# Point mutants of a minibinder against the mRNA interferase RelE/StbE

The starting design was an 88-residue minibinder, modelled against the bacterial mRNA interferase RelE/StbE with one strand paired to a target strand and two helices resting on the target's helical surface.

Target sequence: MEVVFTKTFLKDLAKVFPVKRRKEIEHFIFEELQLVSSLEEIDFAEKMKGHKNFYKIRFGDYRMGIYRLENRIELKRVLHRKEIYKYFP

Starting design: QKSNLISVIADLLGVSEDEFIKIAKKYGVDPEALKNSKVFKIFDDGSVTNSDKNIELLLRITFSNDDEASFAKNLKKFSKNVIKLDNQ

Modelled complex:
């Protein structure tokens, strides 16, 4: 599974607060997500109603928006729950 | 017009490529090593992927932008790692 980081996602991640929350999101990305061999293993990713291939993942008050392709996951946004649905999908 | 690590880092820091080149030279980091690196797969829109988790090192540069000592340390560490991997 190829994991792609958009420039916007990297900028979003840099702004996640507190640092403990950012490290939890980093742990998921670098220790869990890249070990996934199939999308069936991503049980906690919620499909976004009305938006094919778009999913969200909850990290406390933050949401990570992802876009799924056949062999690729694009990390698109990671924003506070109050902000993400203005910009994602 | 293809993006490279200079373009990616400059954009993440919010500075021009020329300004980032000056910053890299200030801290003894060779801009050509970053420009010519093949460690990252860089897409036309500037998105990046890397199977060796080198993205974490890239993020440390951007996360340390508010502390010059941490920034210099992380930039040097990133550069050394990139050079090492490019020579494998």
């Amino acid at each position: 599974m190829e994991v792609v980081f958009t420039k916007t996602f990297l900028k979003d991640l840099a702004k996640v607060f507190p640092v403990k929350r950012r490290k939890e999101i980093e742990h998921f990305i670098f220790e869990e997500l890249q070990l996934v061999s199939s999308l069936e293993e991503i049980d906690f990713a919620e499909k976004m109603k009305g938006h094919k291939n778009f999913y969200k993942i909850r990290f406390g008050d933050y949401r990570m928006g992802i876009y799924r392709l056949e062999n690729r996951i694009e990390l698109k946004r990671v924003l506070h729950r109050k902000e993400i649905y203005k910009y994602f999908p | 017009q293809k993006s490279n690590l200079i373009s990616v880092i400059a954009d993440l820091l919010g500075v021009s490529e020329d300004e980032f080149i000056k910053i890299a030279k200030k801290y003894g980091v060779d801009p050509e090593a970053l420009k010519n690196s093949k460690v990252f797969k860089i897409f036309d829109d500037g998105s990046v992927t890397n199977s060796d988790k080198n993205i974490e090192l890239l993020l440390r540069i951007t996360f340390s932008n508010d502390d010059e000592a941490s920034f210099a340390k992380n930039l040097k560490k990133f550069s050394k790692n990139v050079i090492k991997l490019d020579n494998q």

In binder strand 2, Val48 and Thr49 hydrogen-bonded to the backbone of target Phe5 and Val3, respectively. In strand 1, Phe43 lay against target Val4 and Arg72, and Lys41 paired with target Glu2. Helix 1 supplied Asp11, salt-bridged to target Lys7 and Lys11, and Leu12, which touched target Leu10. From helix 4, Ile55, Leu59 and Phe63 covered a hydrophobic patch formed by target Phe5, Leu10, Leu13, Ala14 and Phe30, while Arg60 paired with target Glu26. All structures and binding changes described here were computed, and none was measured in the laboratory.

Mutant 1. The G46Y form of the binder was predicted to grip the target far less tightly than the starting design. Gly46, in strand 2, had only grazed target Lys7, and the mutant could not be placed reliably. An aromatic ring may not fit here, or the backbone may need the flexibility of glycine.

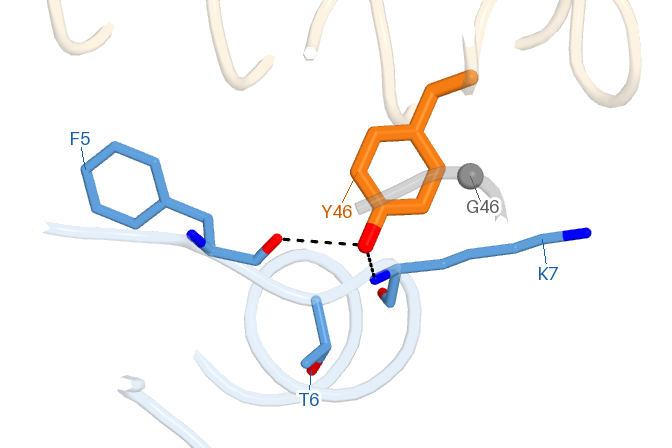
G46Y with target Phe5, Thr6 and Lys7; close-ups show the old side chain in gray, the new one in orange and target residues in blue. The close-ups each come from a single predicted structure, whose polar contacts are dashed; the description keeps to bonds found in a majority of the models.

Mutant 2. With L59K in place, the binder was expected to bind far worse. Leu59, in helix 4, had rested against target Leu10, Leu13 and Phe30, and no dependable arrangement emerged with lysine. Burying a charged amine among these nonpolar side chains would probably be costly.

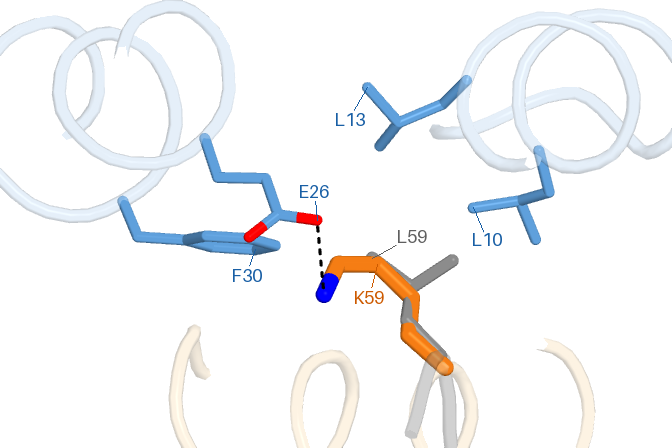
L59K with target Leu10, Leu13, Glu26 and Phe30.

Mutant 3. The prediction for G46Q placed it below the best design so far, still the starting design. The mutant's position on the target was uncertain, leaving it unclear what replaced glycine's slight contact with target Lys7. Flexible glutamine cost less than tyrosine, but both losses suggested that this strand position accepted side chains poorly.

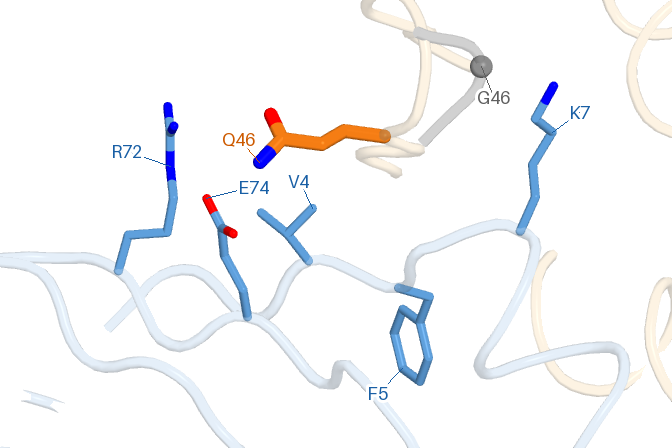
G46Q laid onto the earlier design's pose, with target Val4, Phe5, Lys7, Arg72 and Glu74.

Mutant 4. As for I55W, the binder ended up with much weaker predicted binding. Ile55, in helix 4, had nestled against target Phe5 and Phe30, whereas the tryptophan mutant gave no trustworthy complex. Both residues are hydrophobic, so the size and shape of the rigid indole were the likelier problem.

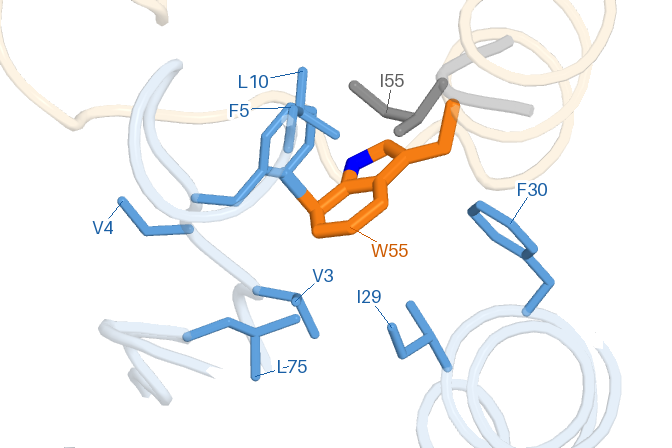
I55W amid target residues including Phe5, Leu10, Ile29 and Phe30.

Mutant 5. The computed outcome of N50L for engagement of the target was a loss. Asn50, in a binder loop, had made only marginal contact with target Gln34, and the mutant's placement was unresolved. Asparagine often supports loop shapes that leucine cannot, but the contacts did not establish a cause.

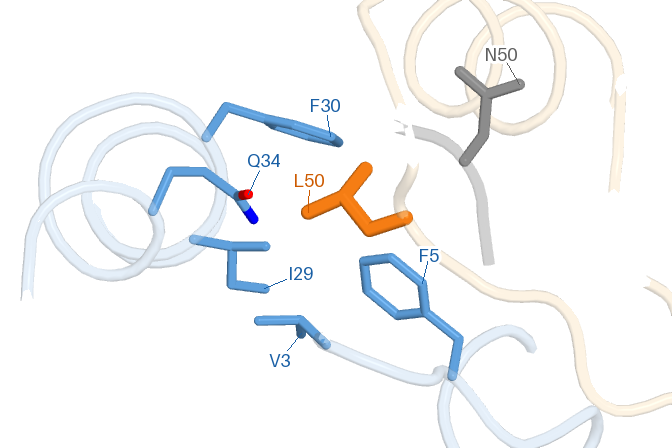
N50L with target Val3, Phe5, Ile29, Phe30 and Gln34.

Mutant 6. The L59Y form was predicted to hold the target far more tightly and became the best design so far. Tyr59 kept leucine's contacts with target Leu10, Leu13 and Phe30, reached Ala14 and Glu26 as well, and hydrogen-bonded to Glu26. Binder Leu12 also gained contact with target Lys7, while binder Glu56 exchanged one like-charged target neighbour, Glu26, for another, Glu31. Tyrosine probably suited the site because its ring covered the nonpolar patch while its hydroxyl could meet the polar rim.

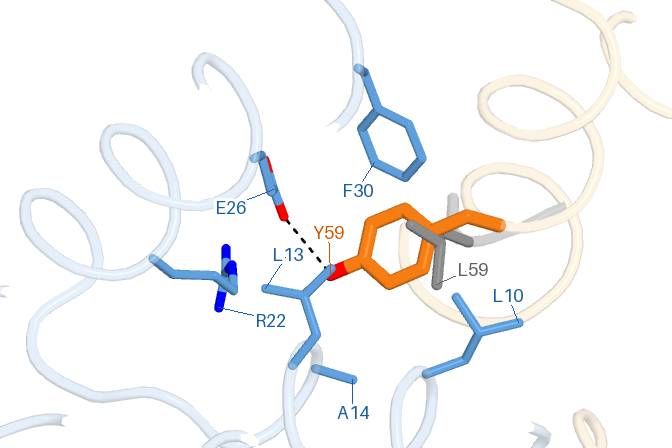
L59Y with target Leu10, Leu13, Ala14, Arg22, Glu26 and Phe30.

Mutant 7. With D52A added, the modelled binder plausibly bound better, and the mutation was carried forward with L59Y. Asp52, in helix 4, had lacked a stable partner on the target, whereas Ala52 lay against target Phe30 and Gln34. In helix 1, Val8 gained contact with target Lys7, and Asp11 a backbone hydrogen bond to target Lys11, although binder Lys53 lost a salt bridge to target Glu31. A small, helix-favoring residue presumably sat beside the aromatic ring more easily than a carboxylate did.

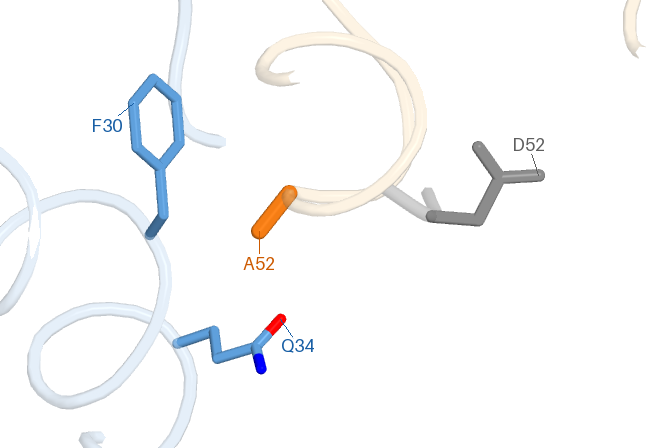
D52A with target Phe30 and Gln34, the old binder laid onto the new pose.

Mutant 8. Modelling of G46D against the target ranked it below the best design so far. Asp46 formed a backbone-to-backbone hydrogen bond with target Lys7, which glycine had merely brushed, so the contacts did not explain the loss. Aromatic, neutral polar and acidic replacements had all fared worse, consistent with a need for glycine's small size or backbone freedom.

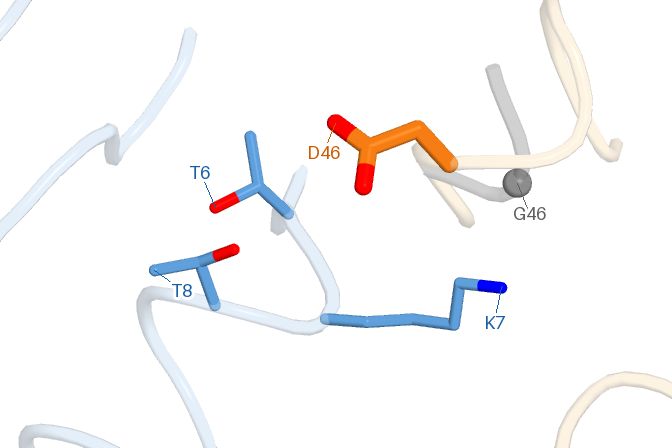
G46D with target Thr6, Lys7 and Thr8.

Mutant 9. As for T49I, the binder was predicted to bind worse. Ile49, in strand 2, retained threonine's packing against target Glu2 and Val4 but lost its hydrogen bond to the backbone of target Val3. The salt bridge from binder Lys41 to target Glu2 also disappeared. Both side chains are beta-branched, which pointed to the threonine hydroxyl as the useful feature.

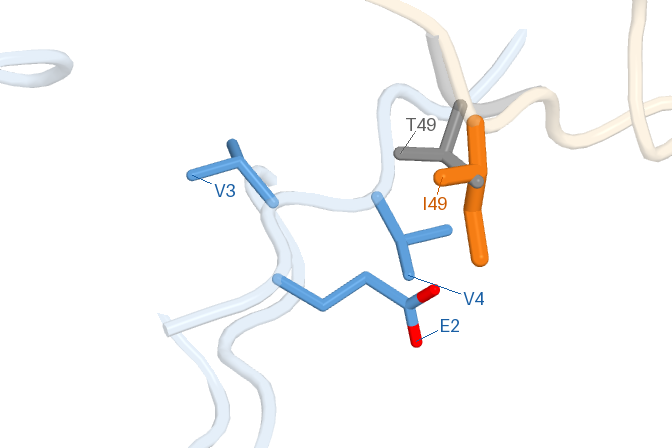
T49I with target Glu2, Val3 and Val4.

Mutant 10. The predicted outcome of V48L was essentially no change, and valine was retained. Leu48 made the same main-chain hydrogen bond with target Phe5, although binder Asp11 lost its backbone hydrogen bond to target Lys11. This strand position seemed to act mainly through its backbone, leaving room for a slightly larger aliphatic side chain.

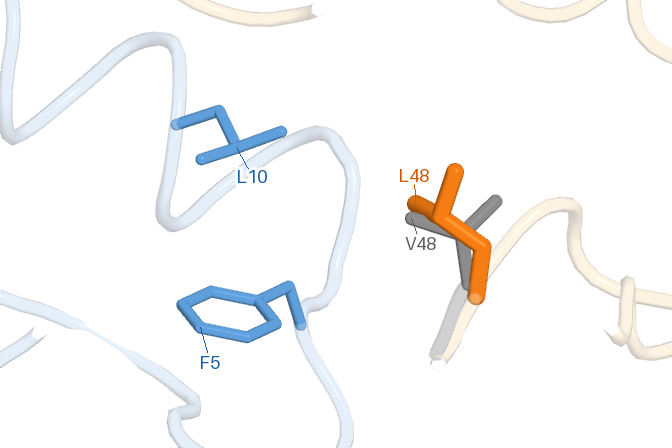
V48L with target Phe5 and Leu10.

Mutant 11. The S3P form was computed to grip the target more tightly, and the mutation joined D52A+L59Y in the best design so far. Neither serine nor proline at this loop position near the binder's N terminus made lasting contact with the target. Proline restricts the backbone and may have steadied this end of the chain, but the interface itself offered no explanation.

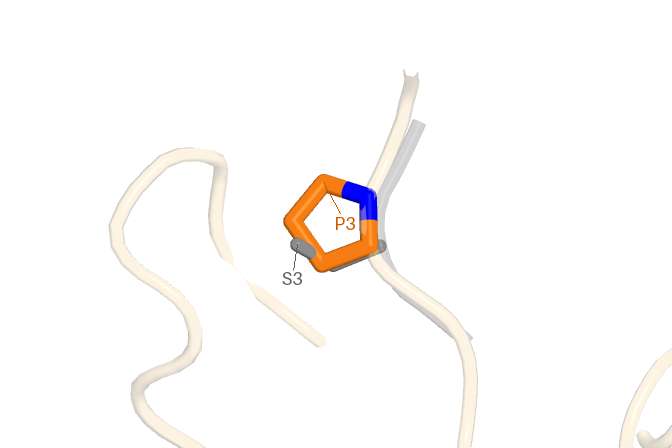
S3P, with no target residue close enough to be drawn.

Mutant 12. With S47D in place, binding was expected to be far weaker. Ser47, in strand 2, had lightly touched target Val4, Phe5 and Thr6. Asp47 pressed against target Thr6 and hydrogen-bonded to the backbone of Lys7. That lysine also gained a backbone hydrogen bond with binder Asp45 but lost contact with binder Val8. The added bonds brought no net benefit, perhaps because a larger side chain disturbed the fit of the paired strands.

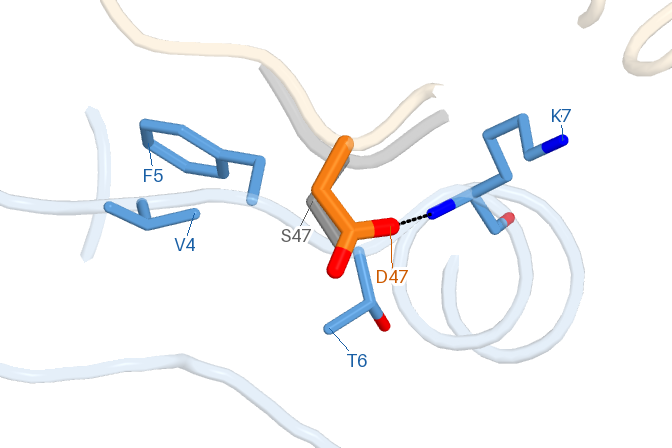
S47D with target Val4, Phe5, Thr6 and Lys7.

Mutant 13. The prediction for S47L put it far below the best design so far. In place of serine's light contacts, Leu47 formed a main-chain hydrogen bond with target Phe5. Binder Val48 gained contacts with target Glu2 and Val4, while helix 1 lost the Val8 contact with target Lys7 and the Asp11 backbone bond to target Lys11. The strand appeared to have shifted, and the similar cost of aspartate and leucine implicated size more than charge.

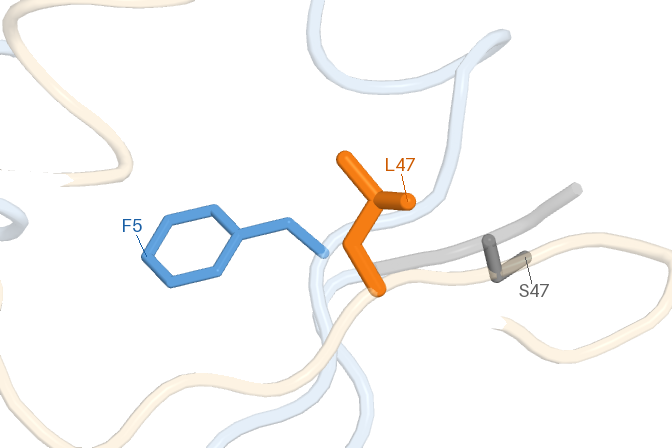
S47L with target Phe5, the old binder laid onto the new pose.

Mutant 14. As for F43I, the binder ended up with weaker modelled binding. Phe43, in strand 1, had lain against target Val4 and Arg72, both of which Ile43 scarcely reached. Binder Phe63 also traded contact with target Arg22 for Leu10 and Lys11. The shorter, branched isoleucine probably could not replace the broad face that a ring offers to valine and arginine.

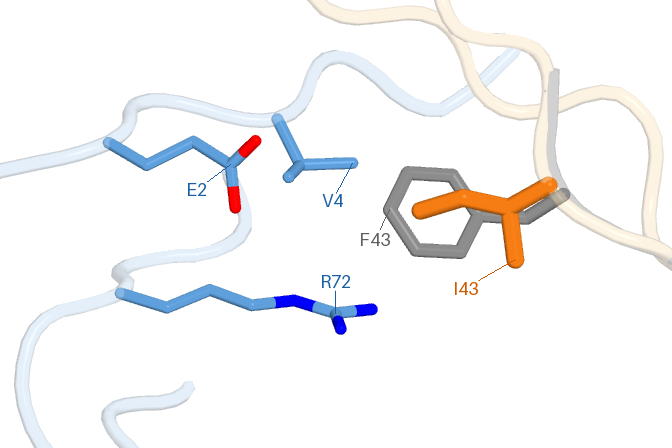
F43I with target Glu2, Val4 and Arg72.

Mutant 15. The computed effect of Y59A on engagement of the target was a loss. Ala59 kept only faint contact with target Leu10 and Phe30, giving up tyrosine's contacts with Leu13, Ala14 and Glu26, including the hydrogen bond. Binder Phe63 picked up target Leu13 and Glu26, possibly compensating in part. Together with the lysine and leucine results, this suggested that the site favored a large, mostly nonpolar side chain.

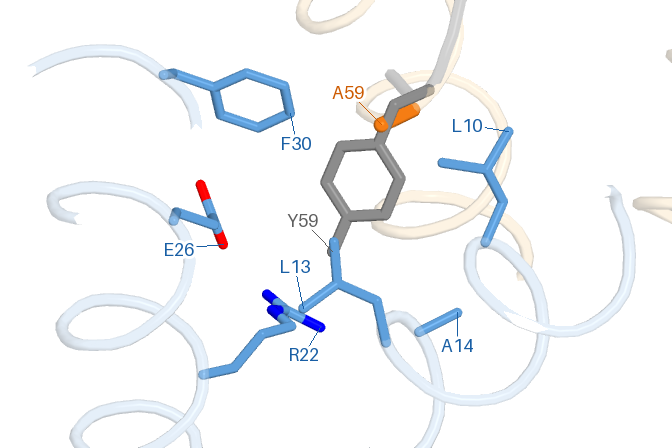
Y59A with target Leu10, Leu13, Ala14, Arg22, Glu26 and Phe30.

Mutant 16. The F63E form was predicted to grip the target more tightly and was carried forward with S3P+D52A+L59Y. Phe63, in helix 4, had leaned on target Ala14 and Arg22, whereas Glu63 formed salt bridges with target Arg22 and Lys23. Like charges also came close, with binder Glu63 near target Glu26 and binder Arg60 near target Lys23. At this basic edge of the patch, the new ion pairs apparently outweighed both that repulsion and the lost packing.

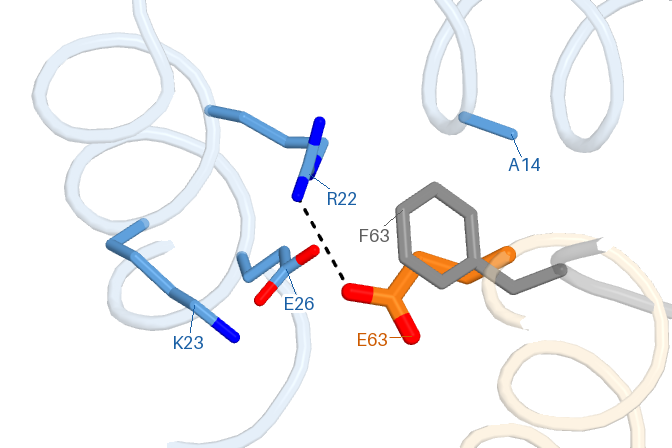
F63E with target Ala14, Arg22, Lys23 and Glu26.

Mutant 17. With D11L introduced, the binder was expected to bind far worse. Leu11, in helix 1, still touched target Lys7 but lost aspartate's salt bridges to target Lys7 and Lys11 and its backbone hydrogen bond to the latter. Contacts of binder Val8 with target Lys7 and binder Phe43 with target Arg72 also vanished. Nonpolar contact seemed a poor substitute for a negative charge beside these lysines.

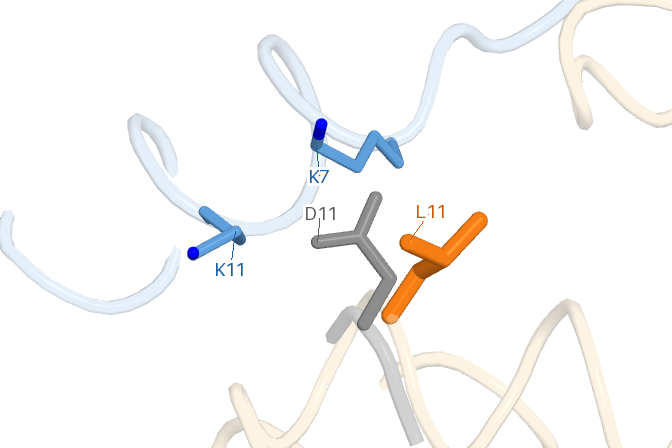
D11L with target Lys7 and Lys11.

Mutant 18. Modelling placed L12Y far below the best design so far. Like leucine, Tyr12 in helix 1 contacted target Lys7 and Leu10, but neighbouring Asp11 lost its salt bridge to target Lys11, and binder Val8 lost contact with target Lys7. The bulkier ring may have nudged the helix out of position, in contrast to the same substitution at binder position 59.

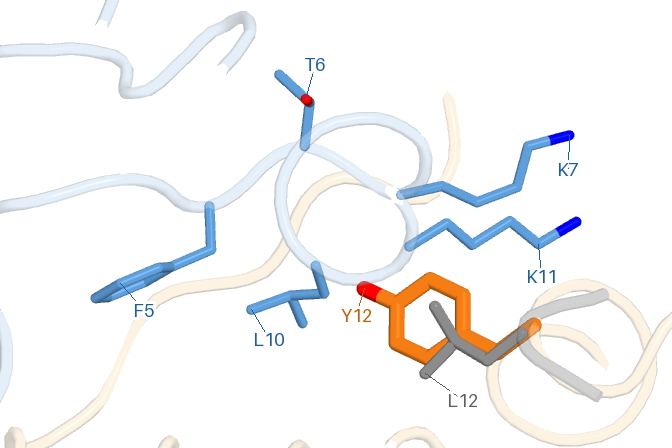
L12Y with target Phe5, Thr6, Lys7, Leu10 and Lys11.

Mutant 19. As for E56L, the binder was predicted to bind about as well as before, and the mutation was not kept. Both glutamate and leucine at this helix 4 position rested against target Phe30, while binder Asp11 lost its backbone bond to target Lys11 in the mutant. The methylene groups of glutamate may already have supplied what packing was available.

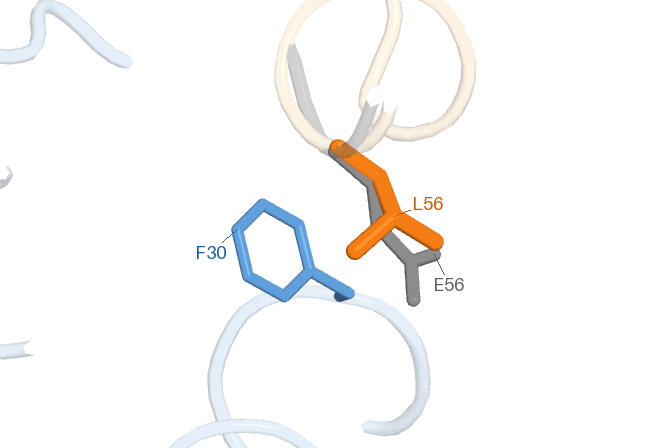
E56L with target Phe30.

The best design overall was S3P+D52A+L59Y+F63E. Its predicted binding ranked far above that of the starting design, and its interface was modelled with confidence.

Final design: QKPNLISVIADLLGVSEDEFIKIAKKYGVDPEALKNSKVFKIFDDGSVTNSAKNIELLYRITESNDDEASFAKNLKKFSKNVIKLDNQ

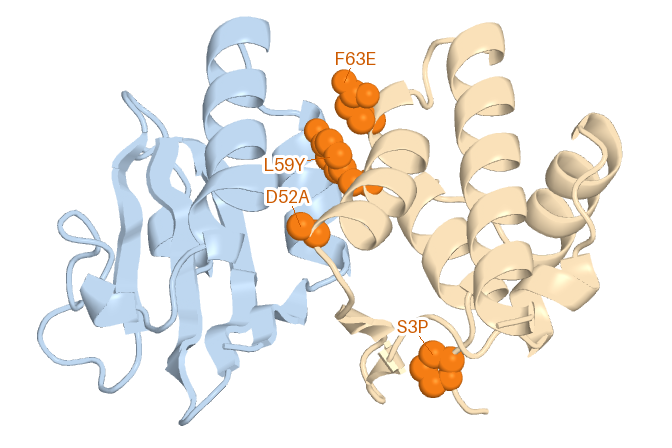
The whole final complex, with the target in pale blue, the binder in pale orange and the side chains of S3P+D52A+L59Y+F63E as orange spheres.

Over the target's hydrophobic patch, the predictions favored side chains matched in size to each site. Binder position 59 did best with tyrosine, which covered target Leu10, Leu13, Ala14 and Phe30 and hydrogen-bonded to Glu26. Medium aliphatic residues suited binder positions 12 and 55, and alanine suited position 52. At the basic edges, acidic binder residues were preferred: Asp11 facing target Lys7 and Lys11, and Glu63 facing target Arg22 and Lys23.

Along the target strand, the predictions favored a binder with glycine at 46, a small serine at 47, backbone pairing at 48, a threonine hydroxyl at 49 and an aromatic ring at 43. Binder Pro3 and Asn50 were also preferred, for reasons the contacts left open. The changes predicted to be worth avoiding were larger side chains at 46 or 47, bulky aromatics at 12 or 55, lysine or alanine at 59, and nonpolar replacements for the polar interactions at 11 and 49.